The starting design is a nanobody of 126 residues, set against 4a-hydroxytetrahydrobiopterin dehydratase from Candidatus Kaiserbacteria. The target sequence may be one domain of that protein.

Target: MKKKLSKKELDNELRSLTHSWKFNTAHTSITLTFDHIGYIDALILVSKLVVYAEVHQQSPIITLNRDKIKISILALDKVGLTKEIFNFARLIDRLPLSTVTKRR

Starting design: QVQLQESGGGLVAAGGSLRLSCAASGNTSSIVWMGWYRQAPGKERELVASIIAGGIPAYADSVKGRFTISRDNAKNTVYLAMASLKPEDTAVYYCAAFVSSSGTITFDFGSPYRYWGQGTQVTVSS

Folding the sequences together gives this model.
């Protein structure tokens, strides 16, 4: 069930994430960017993310640009960012991303 | 524009094998990802297997070890080899593709950059 989160709940959900996810200004999306990721490692990550997105019925936008990967998860409509979106972001946090992309 | 055409579906006994094909035509150089989905009657469509431009495959847990996805770049065709088939694999199988719009590769799961084939029926009898 989709439930609209309060401003306080949104802040708590973002704080619960282990990577540097950020809200956009309107608080209608969260975005994570990894720098200095090799092209093949980025393709491996995307292949895993596709499966996770389909299983969890999420519609992320994943952008690959040379040495960067950008993952954005947008609110679908007036409901805004939901618990399910943050649950999906927590799954991304637990992927071996940190093992593959732990460079600064 | 990209067009996708599936083939290779049919009726097969449990424990049997089938090989599905998805031929891509049109602007095929822009394809960055292809995948197979399936939908059983009354069920939601689910991802079965995918392959990205570098040839890296991914699989749903339900088909791991039984299904193999591969790509023939010269023929712009993706294959799904299905072995050890079970009645629960009965579904319409759809091919899908994501395309890139420039030097930046973008996978937008909700955008018109994901194209679908018409589907091919796979029926596994017990």
């Amino acid at each position: 069930m989709k439930k609209k989160l309060s401003k306080k709940e949104l802040d708590n959900e973002l704080r619960s994430l282990t990577h540097s996810w950020k809200f956009n200004t309107a608080h209608t999306s969260i975005t994570l960017t990894f720098d200095h990721i090799g092209y093949i490692d980025a393709l491996i990550l995307v292949s895993k993310l596709v499966v996770y997105a389909e299983v969890h019925q999420q519609s992320p936008i994943i952008t690959l640009n040379r040495d960067k990967i950008k993952i954005s998860i947008l609110a679908l409509d007036k409901v805004g960012l939901t618990k399910e979106i943050f649950n999906f972001a927590r799954l991304i946090d637990r992927l071996p991303l940190s093992t593959v992309t732990k460079r600064r | 524009q990209v067009q996708l055409q599936e083939s290779g579906g049919g009726l097969v006994a449990a424990g049997g094998s089938l090989r599905l094909s998805c031929a891509a035509s049109g602007n095929t150089s822009s394809i960055v990802w292809m995948g197979w989905y399936r939908q059983a009657p009354g069920k939601e469509r689910e991802l079965v297997a995918s392959i990205i431009a570098g040839g890296i495959p991914a699989y749903a847990d339900s088909v791991k070890g039984r299904f193999t996805i591969s790509r023939d770049n010269a023929k712009n065709t993706v294959y799904l080899a299905m072995a050890s088939l079970k009645p629960e694999d009965t579904a319409v199988y759809y091919c899908a593709a994501f395309v890139s719009s420039s030097g930046t590769i973008t996978f937008d799961f909700g955008s018109p950059y994901r194209y679908w084939g018409q589907g091919t029926q796979v029926t596994v009898s017990s």

Numbering is sequential along each chain, without an antibody scheme. All structures here are computed, and every outcome is an assessment of a modelled interface rather than a measurement.

The binder sits across a helix and a neighbouring strand. Its CDR1 residue Trp33 and CDR2 residues Ile52, Ile56 and Ala58 rest on the target helix between Leu43 and Val50. CDR3 runs along the strand, with binder Ile105 and Phe107 forming backbone hydrogen bonds to target Leu64 and Ile62. Binder Tyr37 and Arg114 engage target Glu54, while binder Glu44 reaches target Gln57.

Substitutions are always in the binder. Each candidate is built on and compared with the reference, the best design so far.

## Candidate 1

Problem: What do I52G in CDR2 and D108M in CDR3 do?

Solution: Predicted binding is weaker, and the complex cannot be placed reliably. Glycine removes the side chain that leans on target Leu43, while methionine replaces an aspartate lying against target Ile61. Either could be responsible.

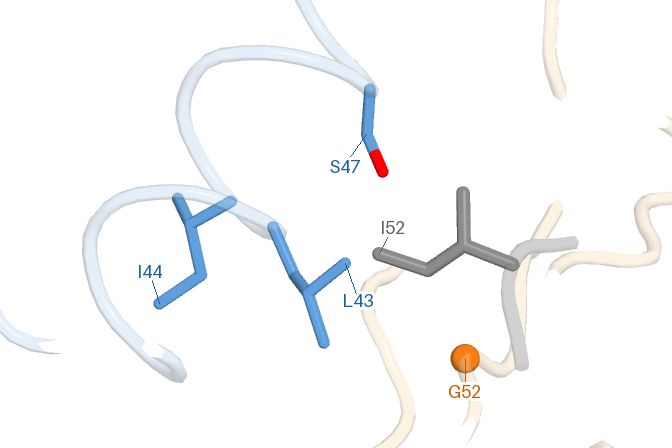
I52G near target Leu43, Ile44 and Ser47, with the old side chain in gray, the new in orange and the target in blue. The close-ups each come from a single predicted structure, whose polar contacts are dashed; the description keeps to bonds found in a majority of the models.

## Candidate 2

Problem: How does the design fare with G54F in CDR2, plus T106L and F109M in CDR3?

Solution: Predicted affinity is lower, with an uncertain pose. Binder Gly54 and Thr106 only graze the target, but Phe109 nestles among target Val50, Ala53, Ser59 and Pro60. Flexible methionine may fill that space less well than a ring.

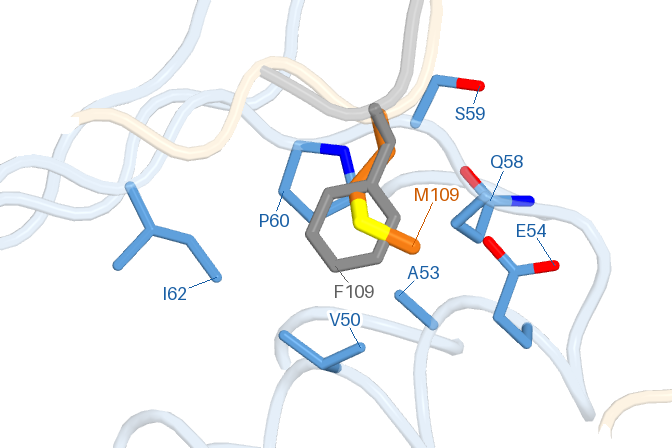
F109M beside target Val50, Ala53, Ser59 and Pro60.

## Candidate 3

Problem: What follows from I56L in CDR2 with D108L and F109N in CDR3?

Solution: Predicted binding is reduced, and no dependable pose emerges. Binder Ile56, which covers target Leu43 and Ile44, changes shape, and position 108 loses its charge. Polar asparagine seems a poor match for the surface around target Val50, though its effect is not isolated.

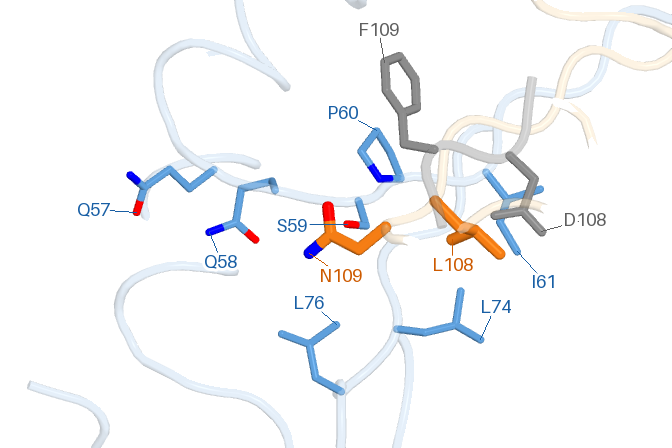
F109N and D108L, overlaid on the earlier pose, near target Ser59, Pro60 and Ile61.

## Candidate 4

Problem: What happens with I52F and A58N in CDR2 and T104E in CDR3?

Solution: The set is expected to reduce affinity, and its placement is doubtful. All three side chains grow: at position 52 beside target Leu43, at 58 beside target Ser47, and at 104 near target Asn65. Crowding is possible, but cannot be traced to one site.

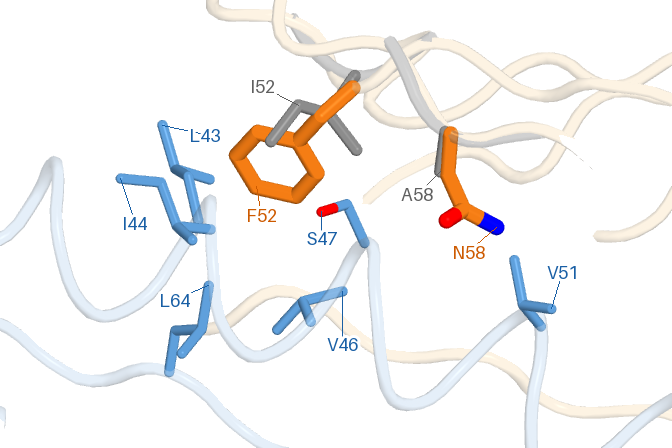
I52F and A58N, overlaid on the earlier pose, near target Leu43, Ser47 and Val51.

## Candidate 5

Problem: What does F109Y in CDR3 do alone?

Solution: Predicted binding is weaker, and the model settles on no trustworthy arrangement. The only addition is a hydroxyl on the ring lying against target Val50 and Ala53. That site may lack the room or the hydrogen-bond partner it needs.

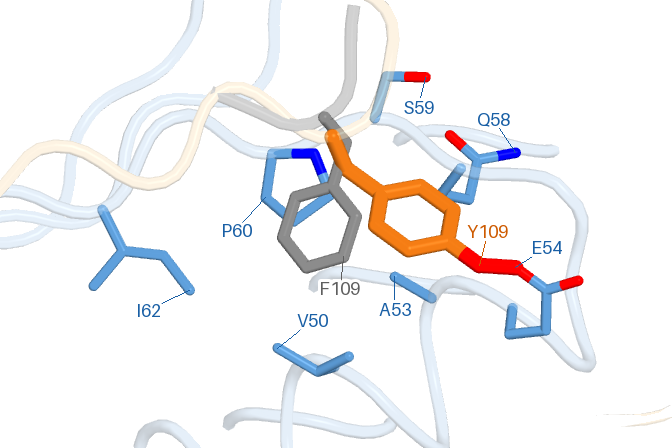
F109Y among target Val50, Ala53, Ser59 and Pro60.

## Candidate 6

Problem: How do D108W and R114K, both in CDR3, affect the design?

Solution: They are expected to reduce affinity, and they leave the pose unresolved. Tryptophan brings considerable bulk next to target Ile61. Lysine keeps the charge of binder Arg114, but may not reproduce the geometry of its salt bridge to target Glu54.

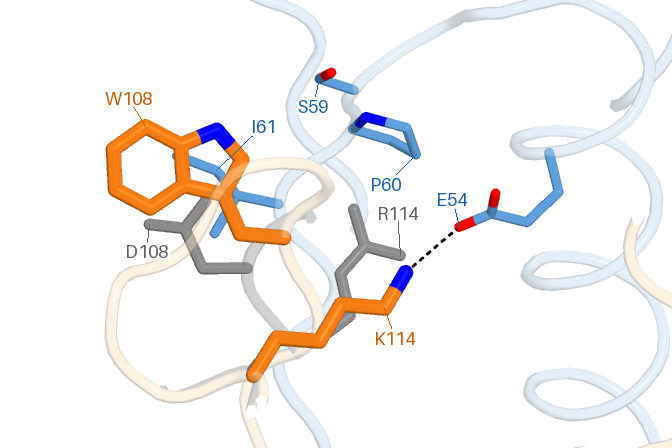
D108W and R114K with target Glu54, Pro60 and Ile61.

## Candidate 7

Problem: What comes of Y59T in CDR2 with F107H in CDR3?

Solution: Predicted affinity is lower, without a reliable pose. Binder Tyr59 only brushes target Val51, whereas Phe107 lies against target Val46 and Ile62. A polar histidine may suit those hydrocarbon neighbours poorly.

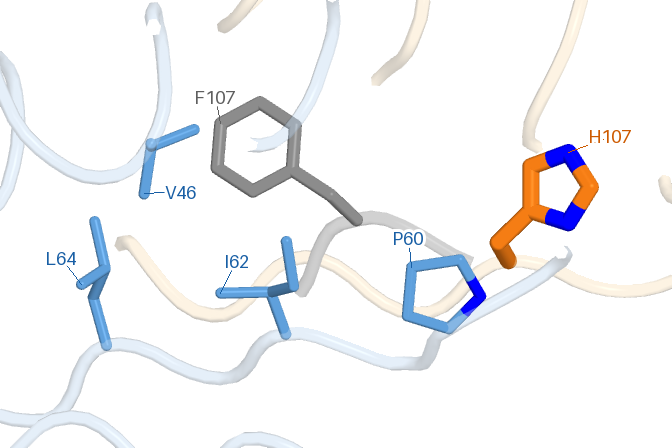
F107H, overlaid on the earlier pose, near target Val46, Ile62 and Leu64.

## Candidate 8

Problem: What does F107I in CDR3 do alone?

Solution: Predicted binding is greatly improved. Isoleucine keeps the backbone hydrogen bond to target Ile62, and its side chain meets target Val50 instead of Val46 and Ile62. A compact, branched hydrophobe probably fits better between helix and strand. The gain comes even though binder Phe109 loses its backbone bond to target Pro60. This candidate becomes the reference.

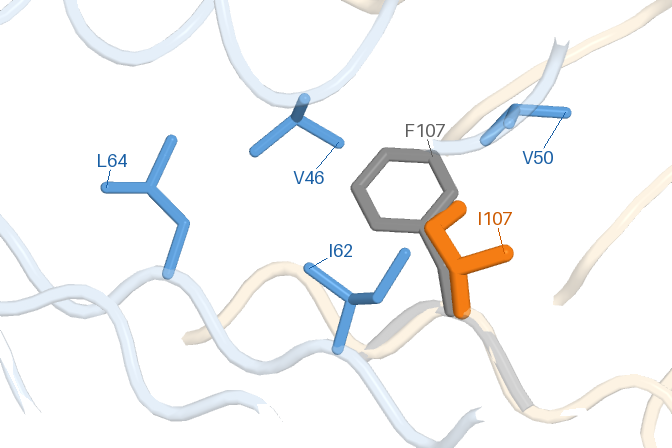
F107I among target Val46, Val50, Ile62 and Leu64.

## Candidate 9

Problem: What do G54V in CDR2 and T106L in CDR3 bring?

Solution: Predicted binding is much weaker. Valine now presses against target Leu43, while leucine, like the threonine before it, only skims target Ile61, Ile62 and Thr63. These contacts do not explain the loss, although replacing glycine might strain the loop. The reference stays.

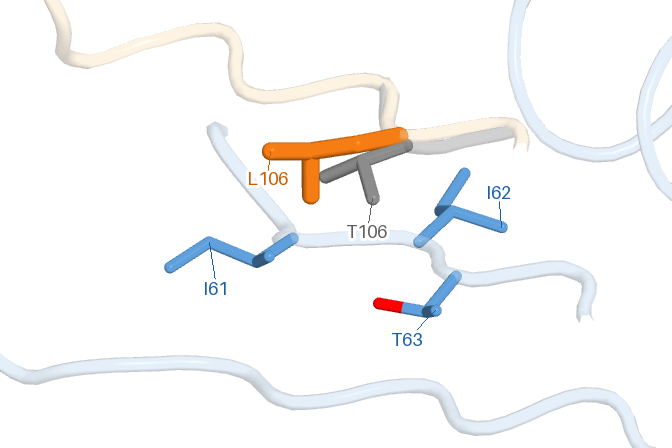
T106L alongside target Ile61, Ile62 and Thr63.

## Candidate 10

Problem: How does the design respond to P57I and A58N in CDR2 with S101E in CDR3?

Solution: The combination is expected to enhance affinity. Where binder Ala58 has only glancing contact, Asn58 hydrogen-bonds to target Ser47 and rests against Val51. Binder positions 57 and 101 have no lasting contact before or after, and Ile52 loses its hold on target Leu43.

The new hydrogen bond is a plausible cause, but A58N is never tested alone and also appears in the less favorable candidate 4. All three substitutions enter the reference.

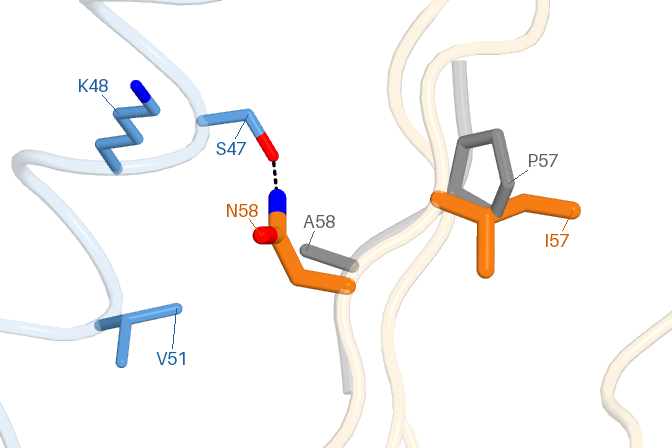
A58N and P57I near target Ser47, Lys48 and Val51.

## Candidate 11

Problem: What is the effect of S50M in CDR2 with G103D in CDR3?

Solution: Predicted affinity is far lower. Binder Ser50 scarcely reaches target Ser47, while methionine lies against both Ser47 and Val50; position 103 stays peripheral. Binder Ile107 loses target Val50, and binder Ile52 shifts from target Val46 to Leu43. Methionine may be displacing useful packing.

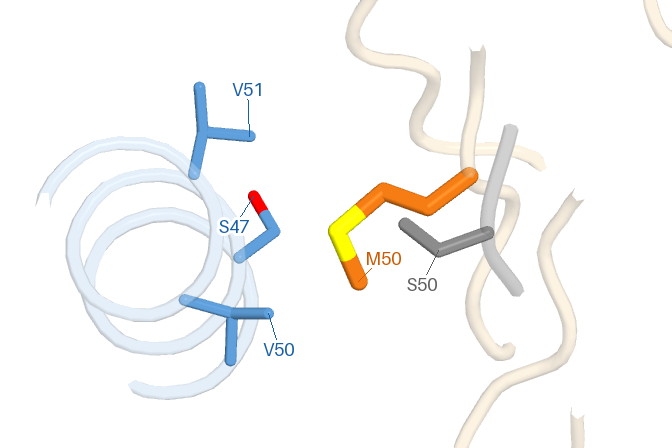
S50M facing target Ser47, Val50 and Val51.

## Candidate 12

Problem: What happens with I52K in CDR2 and I105Y and F109W in CDR3?

Solution: Predicted binding is sharply reduced, and the pose becomes unreliable. Lysine brings charge to a position touching target Val46. Larger rings replace binder Ile105, against target Leu64, and binder Phe109, against target Val50 and Ala53. Any of these could disturb the fit.

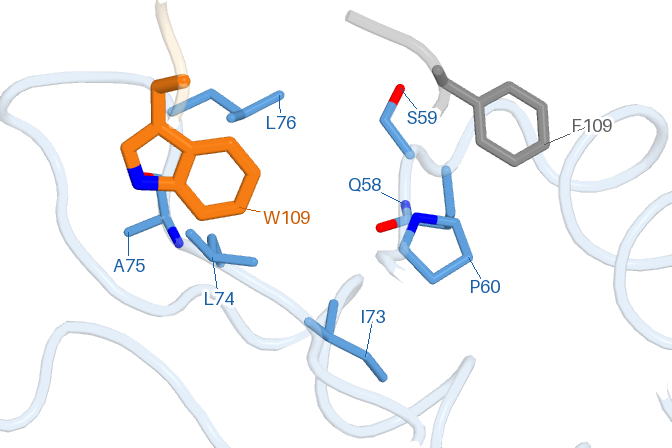
F109W, overlaid on the earlier pose, near target Gln58, Ser59, Pro60 and Leu74.

## Candidate 13

Problem: What follows from N58T in CDR2 with D108S and F109L in CDR3?

Solution: Predicted binding is far weaker. Threonine keeps contact with target Val51 but loses the hydrogen bond to Ser47, and serine only grazes target Ile61. Leucine retains most neighbours of binder Phe109 and restores the backbone bond to target Pro60, but no longer reaches Glu54. The smaller side chains may together leave the interface underfilled.

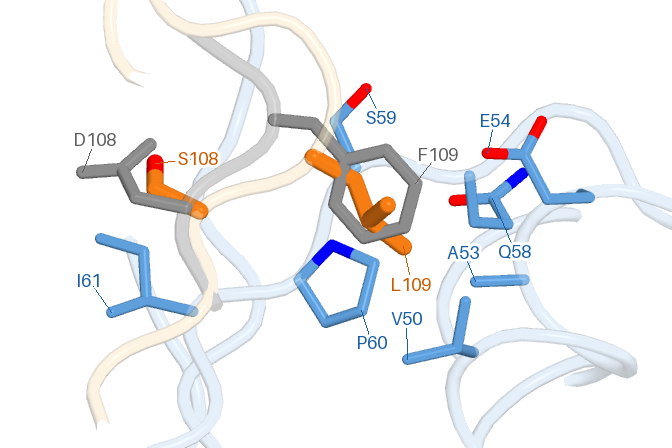
F109L and D108S near target Val50, Glu54, Pro60 and Ile61.

## Candidate 14

Problem: What do D108N and G110N, both in CDR3, do?

Solution: Predicted affinity is higher. Binder Asn108 lies against target Ile61 just as aspartate does, and position 110 has no persistent contact in either form. The contacts offer no explanation, though a neutral amide may be easier to keep beside a hydrophobic residue. Both substitutions are carried into the reference.

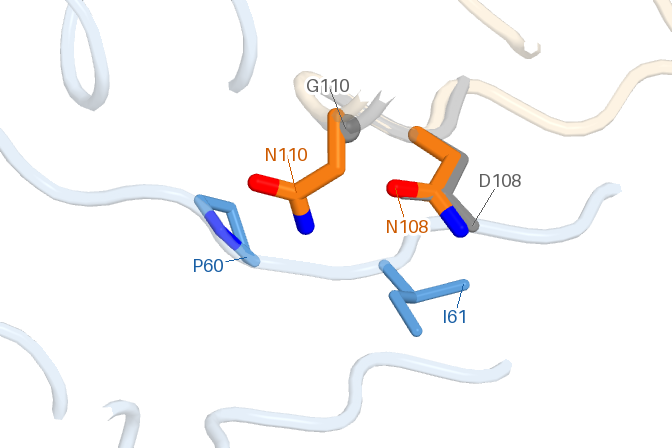
D108N and G110N near target Pro60 and Ile61.

## Candidate 15

Problem: How does the design fare with T104A and I107N in CDR3?

Solution: Predicted binding is greatly reduced, with no credible placement. Alanine trims a side chain that rests on target Asn65, and asparagine replaces the hydrophobe against target Val50. As with histidine in candidate 7, polarity at binder position 107 may be costly, but neither is tested alone.

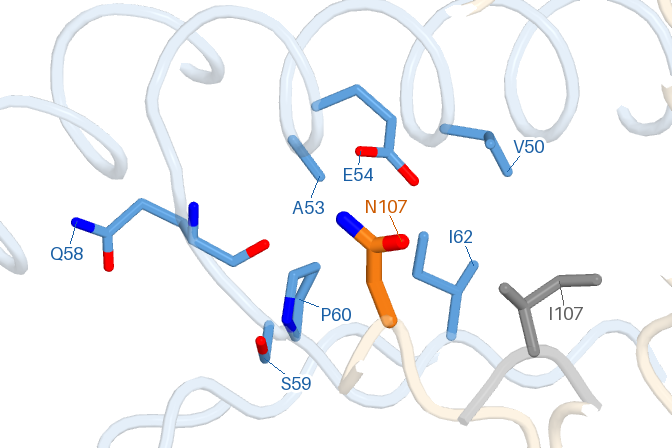
I107N, overlaid on the earlier pose, near target Val50, Pro60 and Ile62.

## Candidate 16

Problem: What comes of A53S in CDR2 with T106I and N108D in CDR3?

Solution: The set is expected to reduce affinity markedly. Contacts at the substituted positions hardly change, but binder Glu44 loses its hydrogen bond to target Gln57. The result fits a preference for neutral asparagine beside target Ile61. It also echoes candidate 9, which likewise has a hydrophobe in place of binder Thr106.

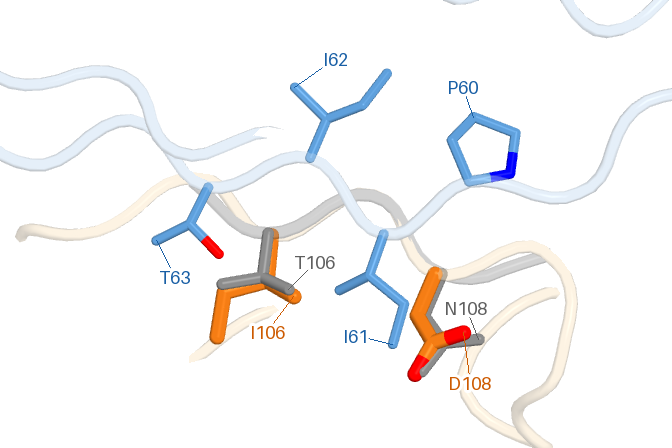
T106I and N108D along target Pro60, Ile61, Ile62 and Thr63.

## Candidate 17

Problem: What is the effect of I52Y in CDR2 with I105Y and F109H in CDR3?

Solution: Predicted affinity is much lower, and the binder's position is uncertain. Binder Ile52 touches target Leu43 and Val46, Ile105 touches target Leu64, and Phe109 touches target Val50 and Ala53. Rings bearing polar groups probably suit these hydrophobic sites less well.

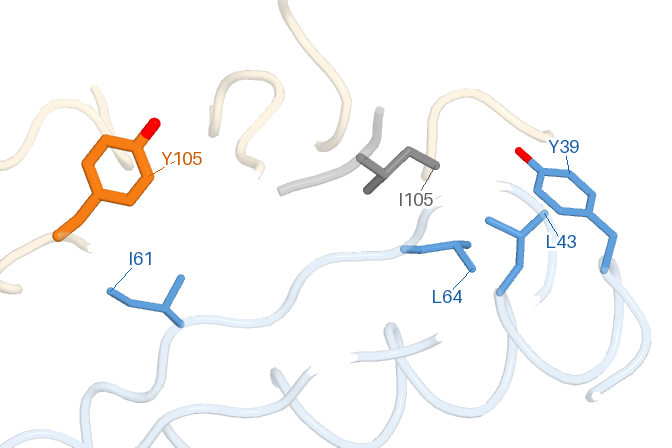
I105Y, overlaid on the earlier pose, near target Tyr39, Leu43 and Leu64.

## Candidate 18

Problem: What does S111G in CDR3 do alone?

Solution: Predicted binding is essentially unchanged. Neither residue holds a lasting contact with the target. Binder Phe109 regains its backbone bond to target Pro60, and binder Asn110 bonds to the backbone of target Ser59, yet these bring no clear benefit. The substitution is not carried forward.

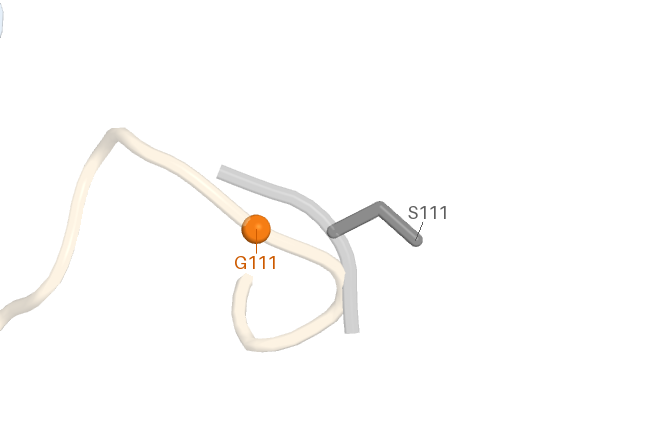
S111G, with no target residue close enough to be drawn.

## What this target wants

The best design overall is candidate 14, which carries P57I, A58N, S101E, F107I, D108N and G110N. Its modelled interface is confident, and its predicted binding is far stronger than that of the starting design.

Final design: QVQLQESGGGLVAAGGSLRLSCAASGNTSSIVWMGWYRQAPGKERELVASIIAGGIINYADSVKGRFTISRDNAKNTVYLAMASLKPEDTAVYYCAAFVSESGTITINFNSPYRYWGQGTQVTVSS

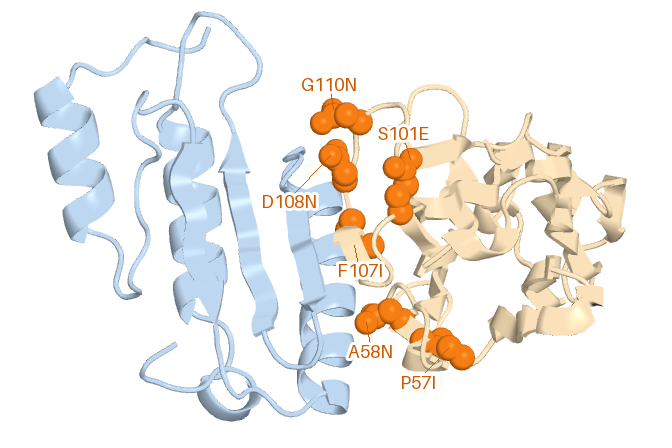
The final complex, with the target in pale blue, the binder in pale orange and side chains that differ from the start as orange spheres.

The predictions favor a CDR3 that pairs its backbone with target Ile62 and Leu64 and presents well-fitted hydrophobic side chains. The clearest preferences, each tested alone, are isoleucine over phenylalanine at binder position 107 and phenylalanine over tyrosine at 109, both against target Val50. Binder Ile105 covers target Leu64, while binder Trp33, Leu47, Ile52 and Ile56 cover the helix.

Around this core, the favored design places binder Asn58 at target Ser47 and binder Asn108 beside target Ile61, though both arrive with other substitutions. It keeps binder Tyr37 and Arg114 on target Glu54, and binder Glu44 on target Gln57.

The predictions disfavor polar or larger replacements at binder positions 107 and 109. More tentatively, they disfavor replacing Ile52 or Ile105 and adding bulk at 50, 54 or 106. An extra contact or hydrogen bond does not by itself raise predicted affinity, so the models favor preserving the fit around target Val50 over simply touching more of the surface.